The target, a bacterial ASCH domain-containing protein: MKTIEQYWKEFQAKNPCYLKEEQPHSYYYCDNKKDADECAELVVQGIKQATSTSVWWFKKFNEEFPVPGDLAVITNWEGLPKAIVKTTRVEIVKFKEITPEYAIIEGEGDKSLEYWKDVHWKYYSNEMKEHGEIPSEEMEIVCEYFETIG

The starting binder, a nanobody (VHH) of 126 residues: QVQLVESGGGLVQAGGSLRLSCAASGRTDNLNAMGWFRQAQGKEREFVATIRFYKGKTYYTNSVKGRFTISRDDATNTVYLQMNSLKPEDTAIYYCAALRGGRGLPLTKEENYNYWGQGTQVTVSS

Predicted structure:
């Protein structure tokens, strides 16, 4: 089993243009093992090419928006490295204005807009609940596009 | 597994300083952040400070901003909390915590931290 550090060093050896880059943040997607492992595999296959975080989250927790060129190591639920992704485009879009095309790019489930909205509404509801807030169709979403590079 | 060992606690007079250390060992390569929580007698444990390993961004609860500084030594997997201008209200057990975490987990919430030290007592006398 490779550590995150070993995985990153091997990637840098094969991709010298990244030799000066700091080891990126690593994480899994979703809030359970089954979905996290499935999302990681979708990223490995290049099927999942976007992720969607509410603007509310960035403001609530004083986090910076992603920018093109940002790197991350995607792990499975247990923290084992599966892929390296590079952010290619960032757009802010209202929840109600998310398109069927974007749902396909994010690549989860059956890739339908209905699936995307159901899953993300639940996700945003859960993260806001403990702060006494609820999502809105007008809420802004940071649509972070990425490509699998390792 | 990750093991966290705190040191540096003790008794100090108000206005004084202490430096806490937390050394991480075991499978530390996938840790994303380490930080400090504290629990005063009769109160709930509260967030104090954390440092994100990527880019070194630091986070502090408002009551310690300007007085406490969190830092990390990558070579030794050790995180430090420099506590200056200590007040009796800073008296607490200070716990080191480490987060491996999923995407979008708030760094200020104790339930998101996967590993915990046993705590070190800090007592600030007036």
């Amino acid at each position: 089993m490779k550590t995150i550090e070993q995985y990153w060093k091997e990637f840098q050896a094969k991709n010298p243009c990244y030799l000066k880059e700091e080891q990126p943040h690593s994480y899994y997607y979703c809030d359970n093992k089954k979905d996290a492992d499935e999302c990681a595999e979708l990223v490995v296959q290049g099927i999942k090419q976007a992720t969607s975080t509410s603007v509310w989250w960035f403001k609530k927790f004083n986090e910076e928006f992603p920018v093109p060129g940002d790197l991350a190591v995607i792990t499975n639920w247990e923290g084992l490295p599966k892929a390296i992704v590079k952010t290619t485009r960032v757009e802010i879009v209202k929840f109600k204005e998310i398109t069927p095309e974007y749902a396909i790019i994010e690549g989860e489930g059956d890739k339908s807009l209905e699936y995307w909205k159901d899953v993300h509404w639940k996700y945003y509801s859960n993260e806001m609940k403990e702060h006494g807030e609820i999502p809105s169709e007008e809420m802004e979403i940071v649509c972070e596009y990425f490509e699998t590079i390792g | 597994q990750v093991q966290l060992v705190e040191s540096g606690g003790g008794l100090v007079q108000a206005g004084g300083s202490l430096r806490l250390s937390c050394a991480a060992s075991g499978r530390t390569d996938n840790l994303n952040a380490m930080g400090w929580f504290r629990q005063a007698q009769g109160k709930e444990r509260e967030f104090v400070a954390t440092i994100r390993f990527y880019k070194g961004k630091t986070y502090y609860t408002n009551s310690v901003k300007g007085r406490f500084t969190i830092s990390r030594d990558d070579a030794t997997n050790t995180v430090y909390l420099q506590m200056n201008s200590l007040k009796p209200e800073d008296t607490a057990i200070y716990y080191c915590a480490a987060l491996r975490g999923g995407r979008g987990l708030p760094l200020t919430k104790e339930e998101n931290y996967n590993y915990w030290g046993q705590g070190t007592q800090v007592t600030v006398s007036s």

The site on the target centred on a stretch of loop from Glu22 to Tyr29. Around it lay strand residues Thr53 and Glu144, helical Ile4, Trp57 and Phe61, and loop residues including Asn62, Glu63 and Glu130. The nanobody reached this surface with its three variable loops, CDR1, CDR2 and CDR3; its residues are numbered sequentially, without an antibody scheme.

All structures and outcomes here were computed, and none was confirmed by experiment. Each round edited the best design so far, the incumbent, and was compared with it.

## Round 1: position 104

The first edit put asparagine in place of Gly104 in CDR3, whose backbone hydrogen-bonded to the target's Trp57. The variant was predicted to bind more tightly and became the incumbent. Asn104 kept that bond, lay against target Trp57 and Thr53, and hydrogen-bonded to Thr53, which the binder's Arg103 gave up for Tyr27. A short amide probably suited a spot offering both a hydroxyl and an aromatic ring.

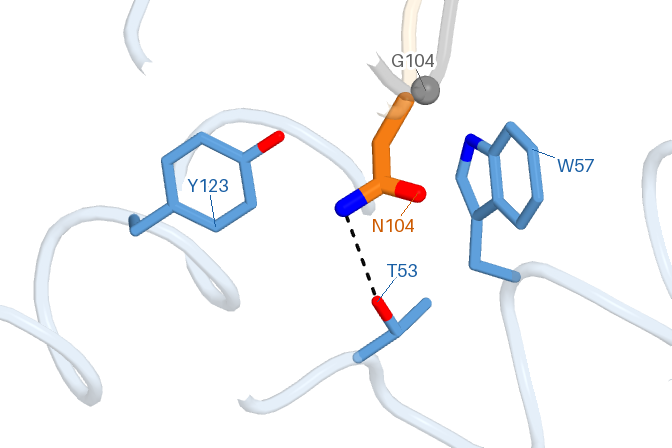
Asparagine (orange) in place of Gly104 (gray), with target Thr53, Trp57 and Tyr123 in blue. The close-ups each come from a single predicted structure, whose polar contacts are dashed; the description keeps to bonds found in a majority of the models.

## Round 2: position 107

Valine went in place of Leu107, a CDR3 residue that only grazed target Glu63. This design ranked better and was carried forward. Val107 made no lasting contact, although the binder's Arg100 gained a hydrogen bond to the backbone of target Glu78. The local contacts did not explain the gain, which may have come from loop shape.

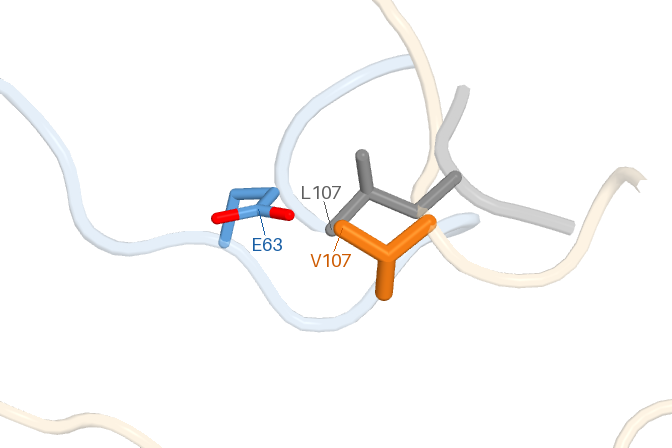
Valine in place of Leu107, with target Glu63.

## Round 3: positions 29 and 102

Glutamate in place of Asp29 came with leucine in place of Gly102. In CDR1, Asp29 had rested on target Thr3 and hydrogen-bonded to the Ile4 backbone; in CDR3, Gly102 had brushed Tyr27 and Tyr28. The pair ranked far worse and was dropped. Glu29 lost the hydrogen bond, while Leu102 lay along target Tyr28 through Asp31. Either the lost bond or bulk at a flexible glycine could have been responsible.

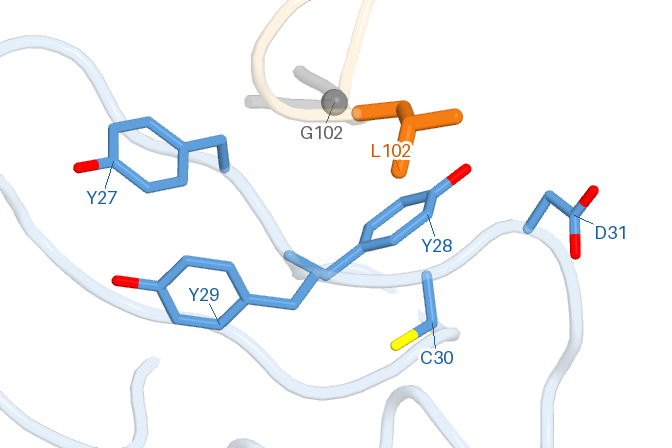
Leucine in place of Gly102, with target Tyr27 through Asp31.

## Round 4: position 104

Next came tyrosine in place of Asn104, which hydrogen-bonded to target Thr53 and Trp57 and leaned on the latter. Binding was predicted to be weaker, so asparagine stayed. Tyr104 touched target Tyr29, Thr53 and Trp57 but made neither hydrogen bond, suggesting that a large ring fitted poorly here.

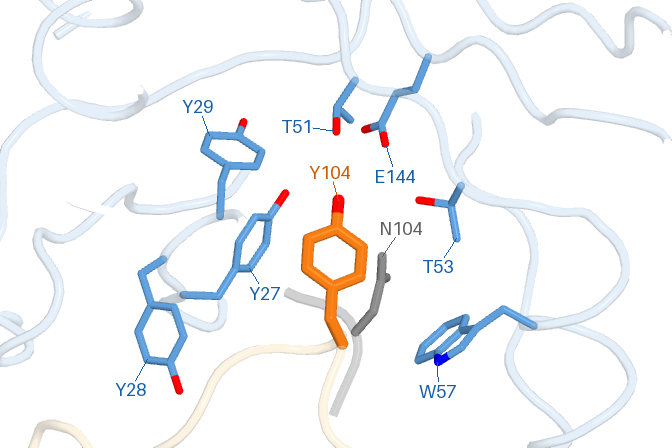
Tyrosine in place of Asn104, with target residues including Tyr29, Thr53 and Trp57.

## Round 5: position 104

Phenylalanine was tried in place of Asn104, the same partner of target Thr53 and Trp57. It underperformed the incumbent in silico. Phe104 retained only nonpolar contact with Trp57. As with tyrosine, an aromatic ring apparently could not replace the fit of the small amide.

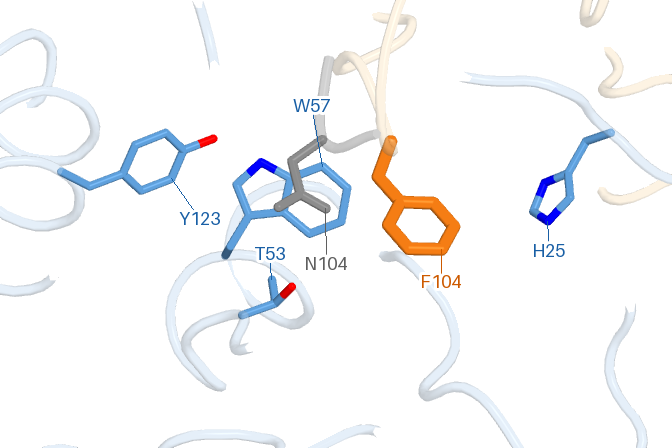
Phenylalanine in place of Asn104, with target His25, Thr53, Trp57 and Tyr123.

## Round 6: positions 32 and 108

This round combined glutamine in place of Asn32 with glutamine in place of Thr108. Asn32, in CDR1, had hydrogen-bonded to target His25 and the Ser26 backbone; Thr108, in CDR3, had scarcely reached Phe61. The combination outperformed the incumbent in silico and replaced it. Gln32 kept only the Ser26 bond, while Gln108 lay against target Phe61 and hydrogen-bonded to its backbone. The longer reach at 108 offered a plausible explanation, but neither edit was tested alone.

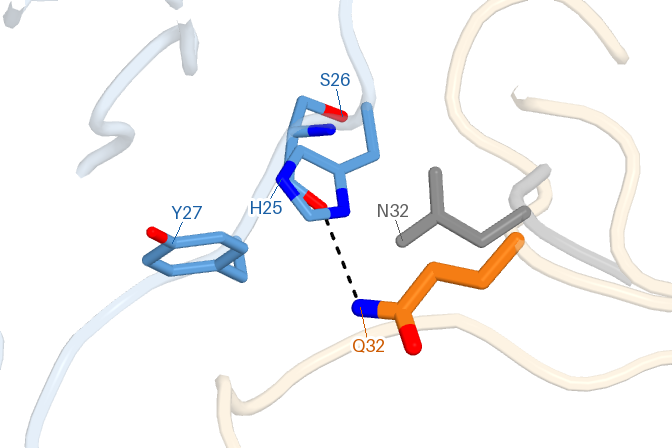
Glutamine in place of Asn32, with target His25, Ser26 and Tyr27.

## Round 7: positions 29 and 59

The edits were asparagine in place of Asp29, which held target Thr3 and Ile4, and asparagine in place of Tyr59, a CDR2 residue that lay on and hydrogen-bonded to Glu63. The ranking hardly moved, and the incumbent stood. Asn29 traded its contacts for a backbone hydrogen bond to target Gln23, and Asn59 shifted to Asn62. New polar partners may have compensated, or the two effects may have cancelled.

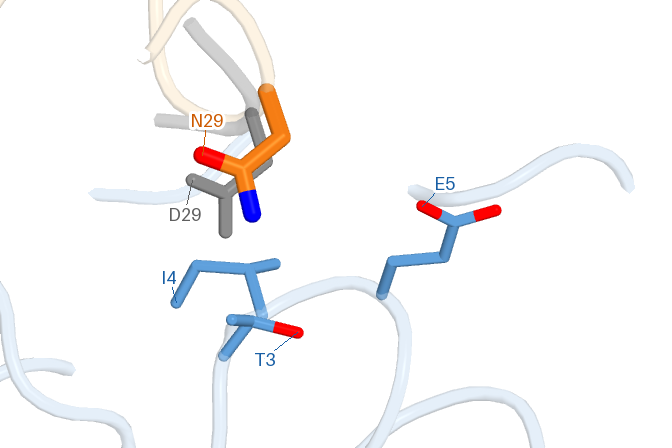
Asparagine in place of Asp29, with target Thr3, Ile4 and Glu5.

## Round 8: position 101

Methionine went in place of Gly101 in CDR3, which paired backbone to backbone with target Tyr28. Predicted binding was essentially unchanged, and glycine was retained. Met101 preserved the pairing and touched target Ile4, Ser26 and Tyr28, but the binder's Asp29 lost its bond to Ile4. There seemed to be room for a side chain, without net benefit.

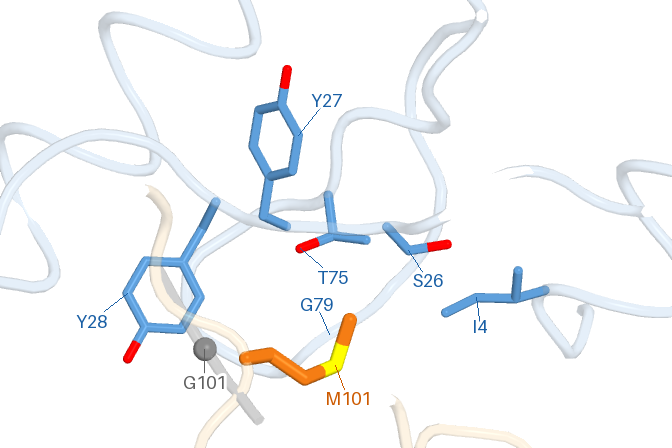
Methionine in place of Gly101, with target residues including Ile4, Ser26 and Tyr28.

## Round 9: position 104

Arginine was placed at the same site as the earlier aromatics, in place of Asn104, which contacted target Thr53 and Trp57. The design was predicted to bind much more weakly and was discarded. Arg104 kept both contacts, adding a hydrogen bond to target Tyr27 and a salt bridge with Glu144. However, the binder's Arg103 lost its hold on Tyr27, and Gly101 ceded its Tyr28 pairing to Gly102. The long cation probably competed with Arg103 and disturbed the loop.

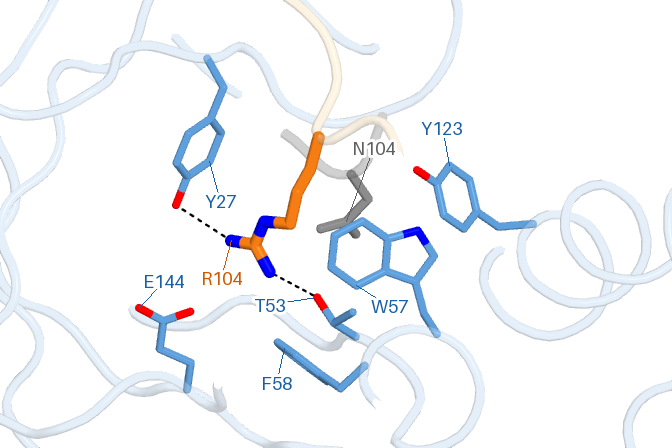
Arginine in place of Asn104, with target residues including Tyr27, Thr53, Trp57 and Glu144.

## Round 10: positions 29 and 104

Serine in place of Asp29, the partner of target Thr3 and Ile4, accompanied glycine in place of Asn104, the partner of Thr53 and Trp57. The result ranked worse and was set aside. Ser29 made only a backbone hydrogen bond to target Gln23, and Gly104 only one to Trp57. Undoing round 1 likely contributed, although serine's share was unknown.

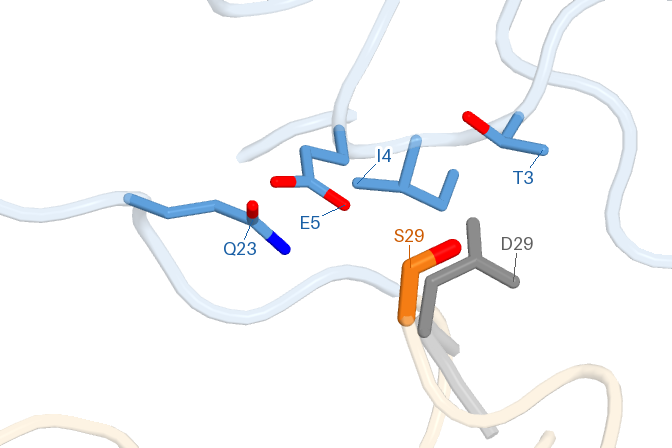
Serine in place of Asp29, with target Thr3, Ile4, Glu5 and Gln23.

## Round 11: positions 52 and 102

Leucine in place of Arg52 was paired with arginine in place of Gly102. Arg52, in CDR2, had formed a salt bridge with target Glu63; Gly102 had lightly touched Tyr27 and Tyr28. The variant underperformed badly in silico and was rejected. Leu52 found no stable partner, and the binder's Lys57 took over Glu63. Arg102 reached target Tyr28, Cys30, Asp31 and Tyr123. The lost arginine bridge and bulk at 102 were both possible causes.

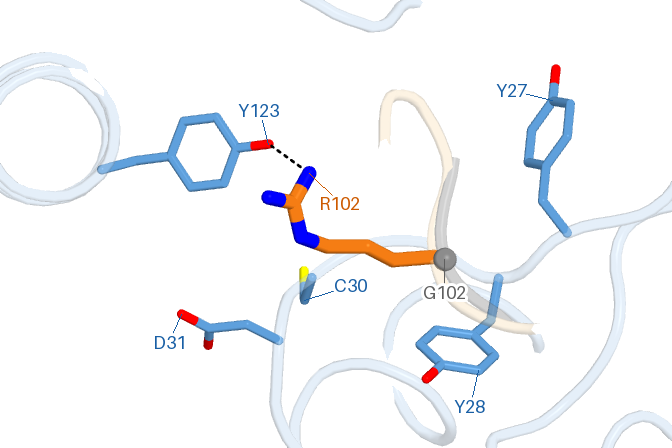
Arginine in place of Gly102, with target Tyr27, Tyr28, Cys30, Asp31 and Tyr123.

## Round 12: position 53

Valine was tried in place of the binder's Phe53, a CDR2 residue in marginal contact with target Glu22. The two designs ranked about equally, and the incumbent remained. Val53 was just as peripheral, so this side chain probably contributed little to the interface.

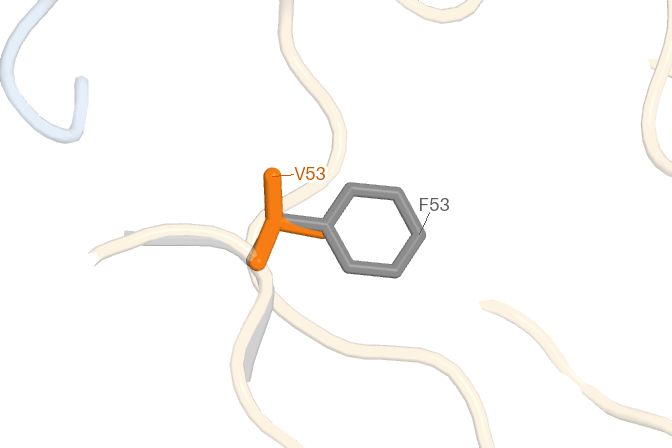
Valine in place of Phe53, with no target residue near enough to be drawn.

## Round 13: positions 52 and 106

Histidine went in place of Arg52, the salt-bridge partner of target Glu63, and tyrosine in place of Pro106, which sat in CDR3 against Trp57 and Phe61. Predicted binding was far weaker, and neither edit was kept. His52 turned to target His25, while Tyr106 touched Phe61 and His131 but left Trp57. The binder's Tyr54 and Lys55 also let go of Glu22. Losing either arginine's charge or proline's rigidity could have unsettled the interface.

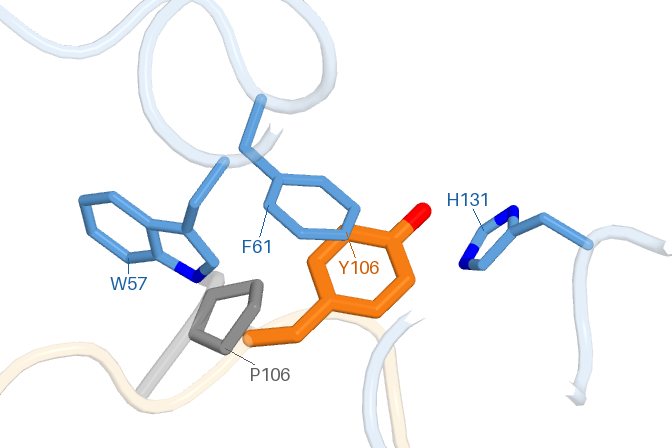
Tyrosine in place of Pro106, with target Trp57, Phe61 and His131.

## Round 14: position 54

The edit was methionine in place of Tyr54, a CDR2 residue spanning target Glu22 through His25. It ranked far worse, so tyrosine stayed. Met54 covered only Pro24 and His25, and the binder's Lys55 lost its backbone bond to Glu22. A broad, rigid ring probably covered this loop in a way that a thin, flexible chain could not.

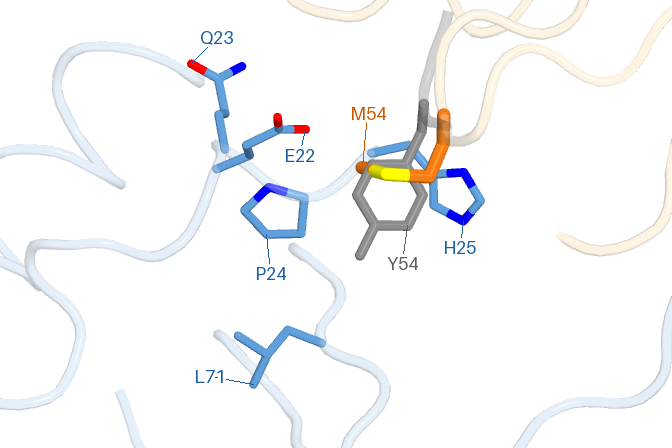
Methionine in place of Tyr54, with target Glu22 through His25 and Leu71.

## Round 15: position 52

Valine alone went in place of Arg52, which paired with target Glu63. The design was predicted to bind much more weakly and was not retained. Val52 made no consistent contact, and binder hydrogen bonds to target Ile4 and Tyr28 also disappeared. This single edit pointed to the arginine bridge as an anchor, consistent with rounds 11 and 13.

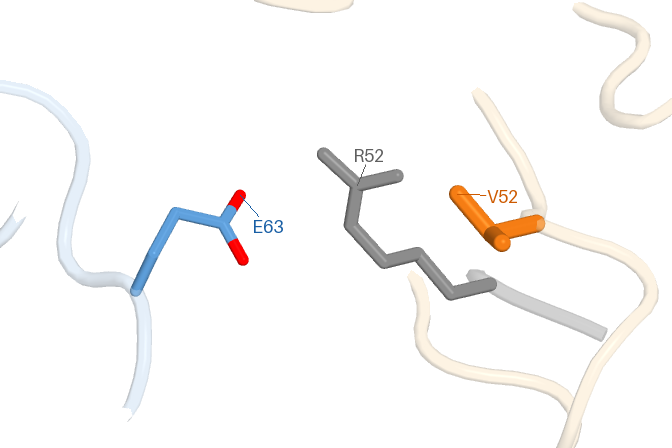
Valine in place of Arg52, with target Glu63.

## Round 16: positions 32 and 108

Asparagine in place of Gln32 came with isoleucine in place of Gln108. The glutamines had hydrogen-bonded to the backbones of target Ser26 and Phe61, respectively. The pair underperformed in silico, leaving the incumbent unchanged. Asn32 kept its bond, whereas Ile108 touched Phe61 without one. That loss was a plausible cause, though the edits were not separated.

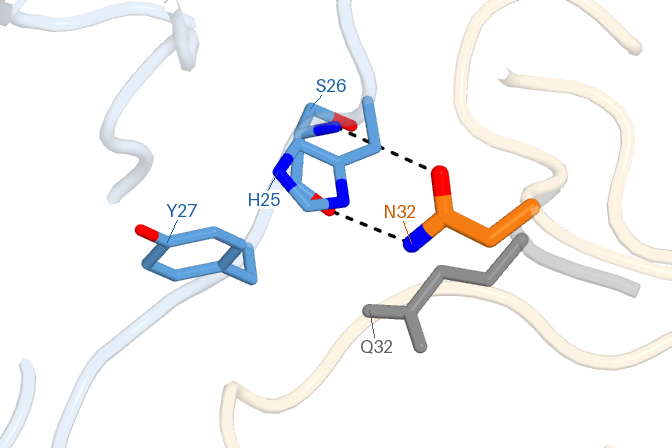
Asparagine in place of Gln32, with target His25, Ser26 and Tyr27.

## What the predictions favored

The best design was that of round 6, carrying Gln32, Asn104, Val107 and Gln108. It ranked far better than the start, and its interface was predicted with confidence.

Its sequence: QVQLVESGGGLVQAGGSLRLSCAASGRTDNLQAMGWFRQAQGKEREFVATIRFYKGKTYYTNSVKGRFTISRDDATNTVYLQMNSLKPEDTAIYYCAALRGGRNLPVQKEENYNYWGQGTQVTVSS

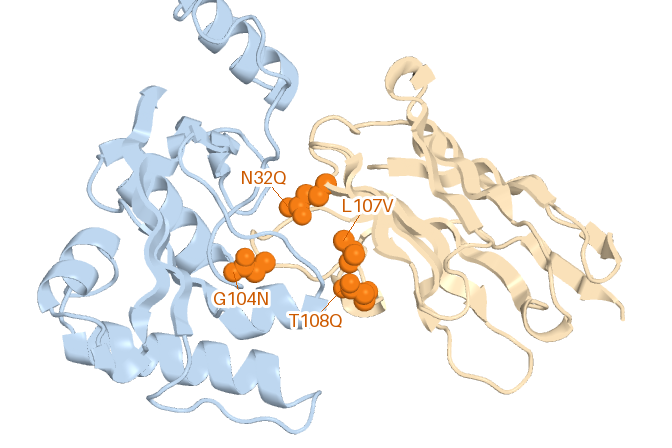
The final complex, with the target in pale blue, the binder in pale orange and side chains differing from the start as orange spheres.

In CDR2, the predictions favored arginine at 52 opposite target Glu63 and a broad tyrosine ring at 54 across Glu22 through His25. In CDR3, they favored a small amide at 104 beside target Thr53 and Trp57, where glycine, aromatics and arginine all ranked lower. The binder's Arg103, never edited, engaged target Tyr27 through Tyr29 and Glu144.

Valine was preferred to leucine at 107, for unclear reasons. Glutamines at 32 and 108, bonding to the target backbone at Ser26 and Phe61, were supported only as a pair. Binder positions 53 and 101 each tolerated the one alternative tried.

The predictions argued against removing Arg52 or Tyr54 and against large side chains at 104. Bulk at 102 and replacement of Pro106 also looked risky, although both were tested only alongside other edits. Overall, the modelled interface favored side chains sized to their partners, and extra contacts alone did not earn a better rank.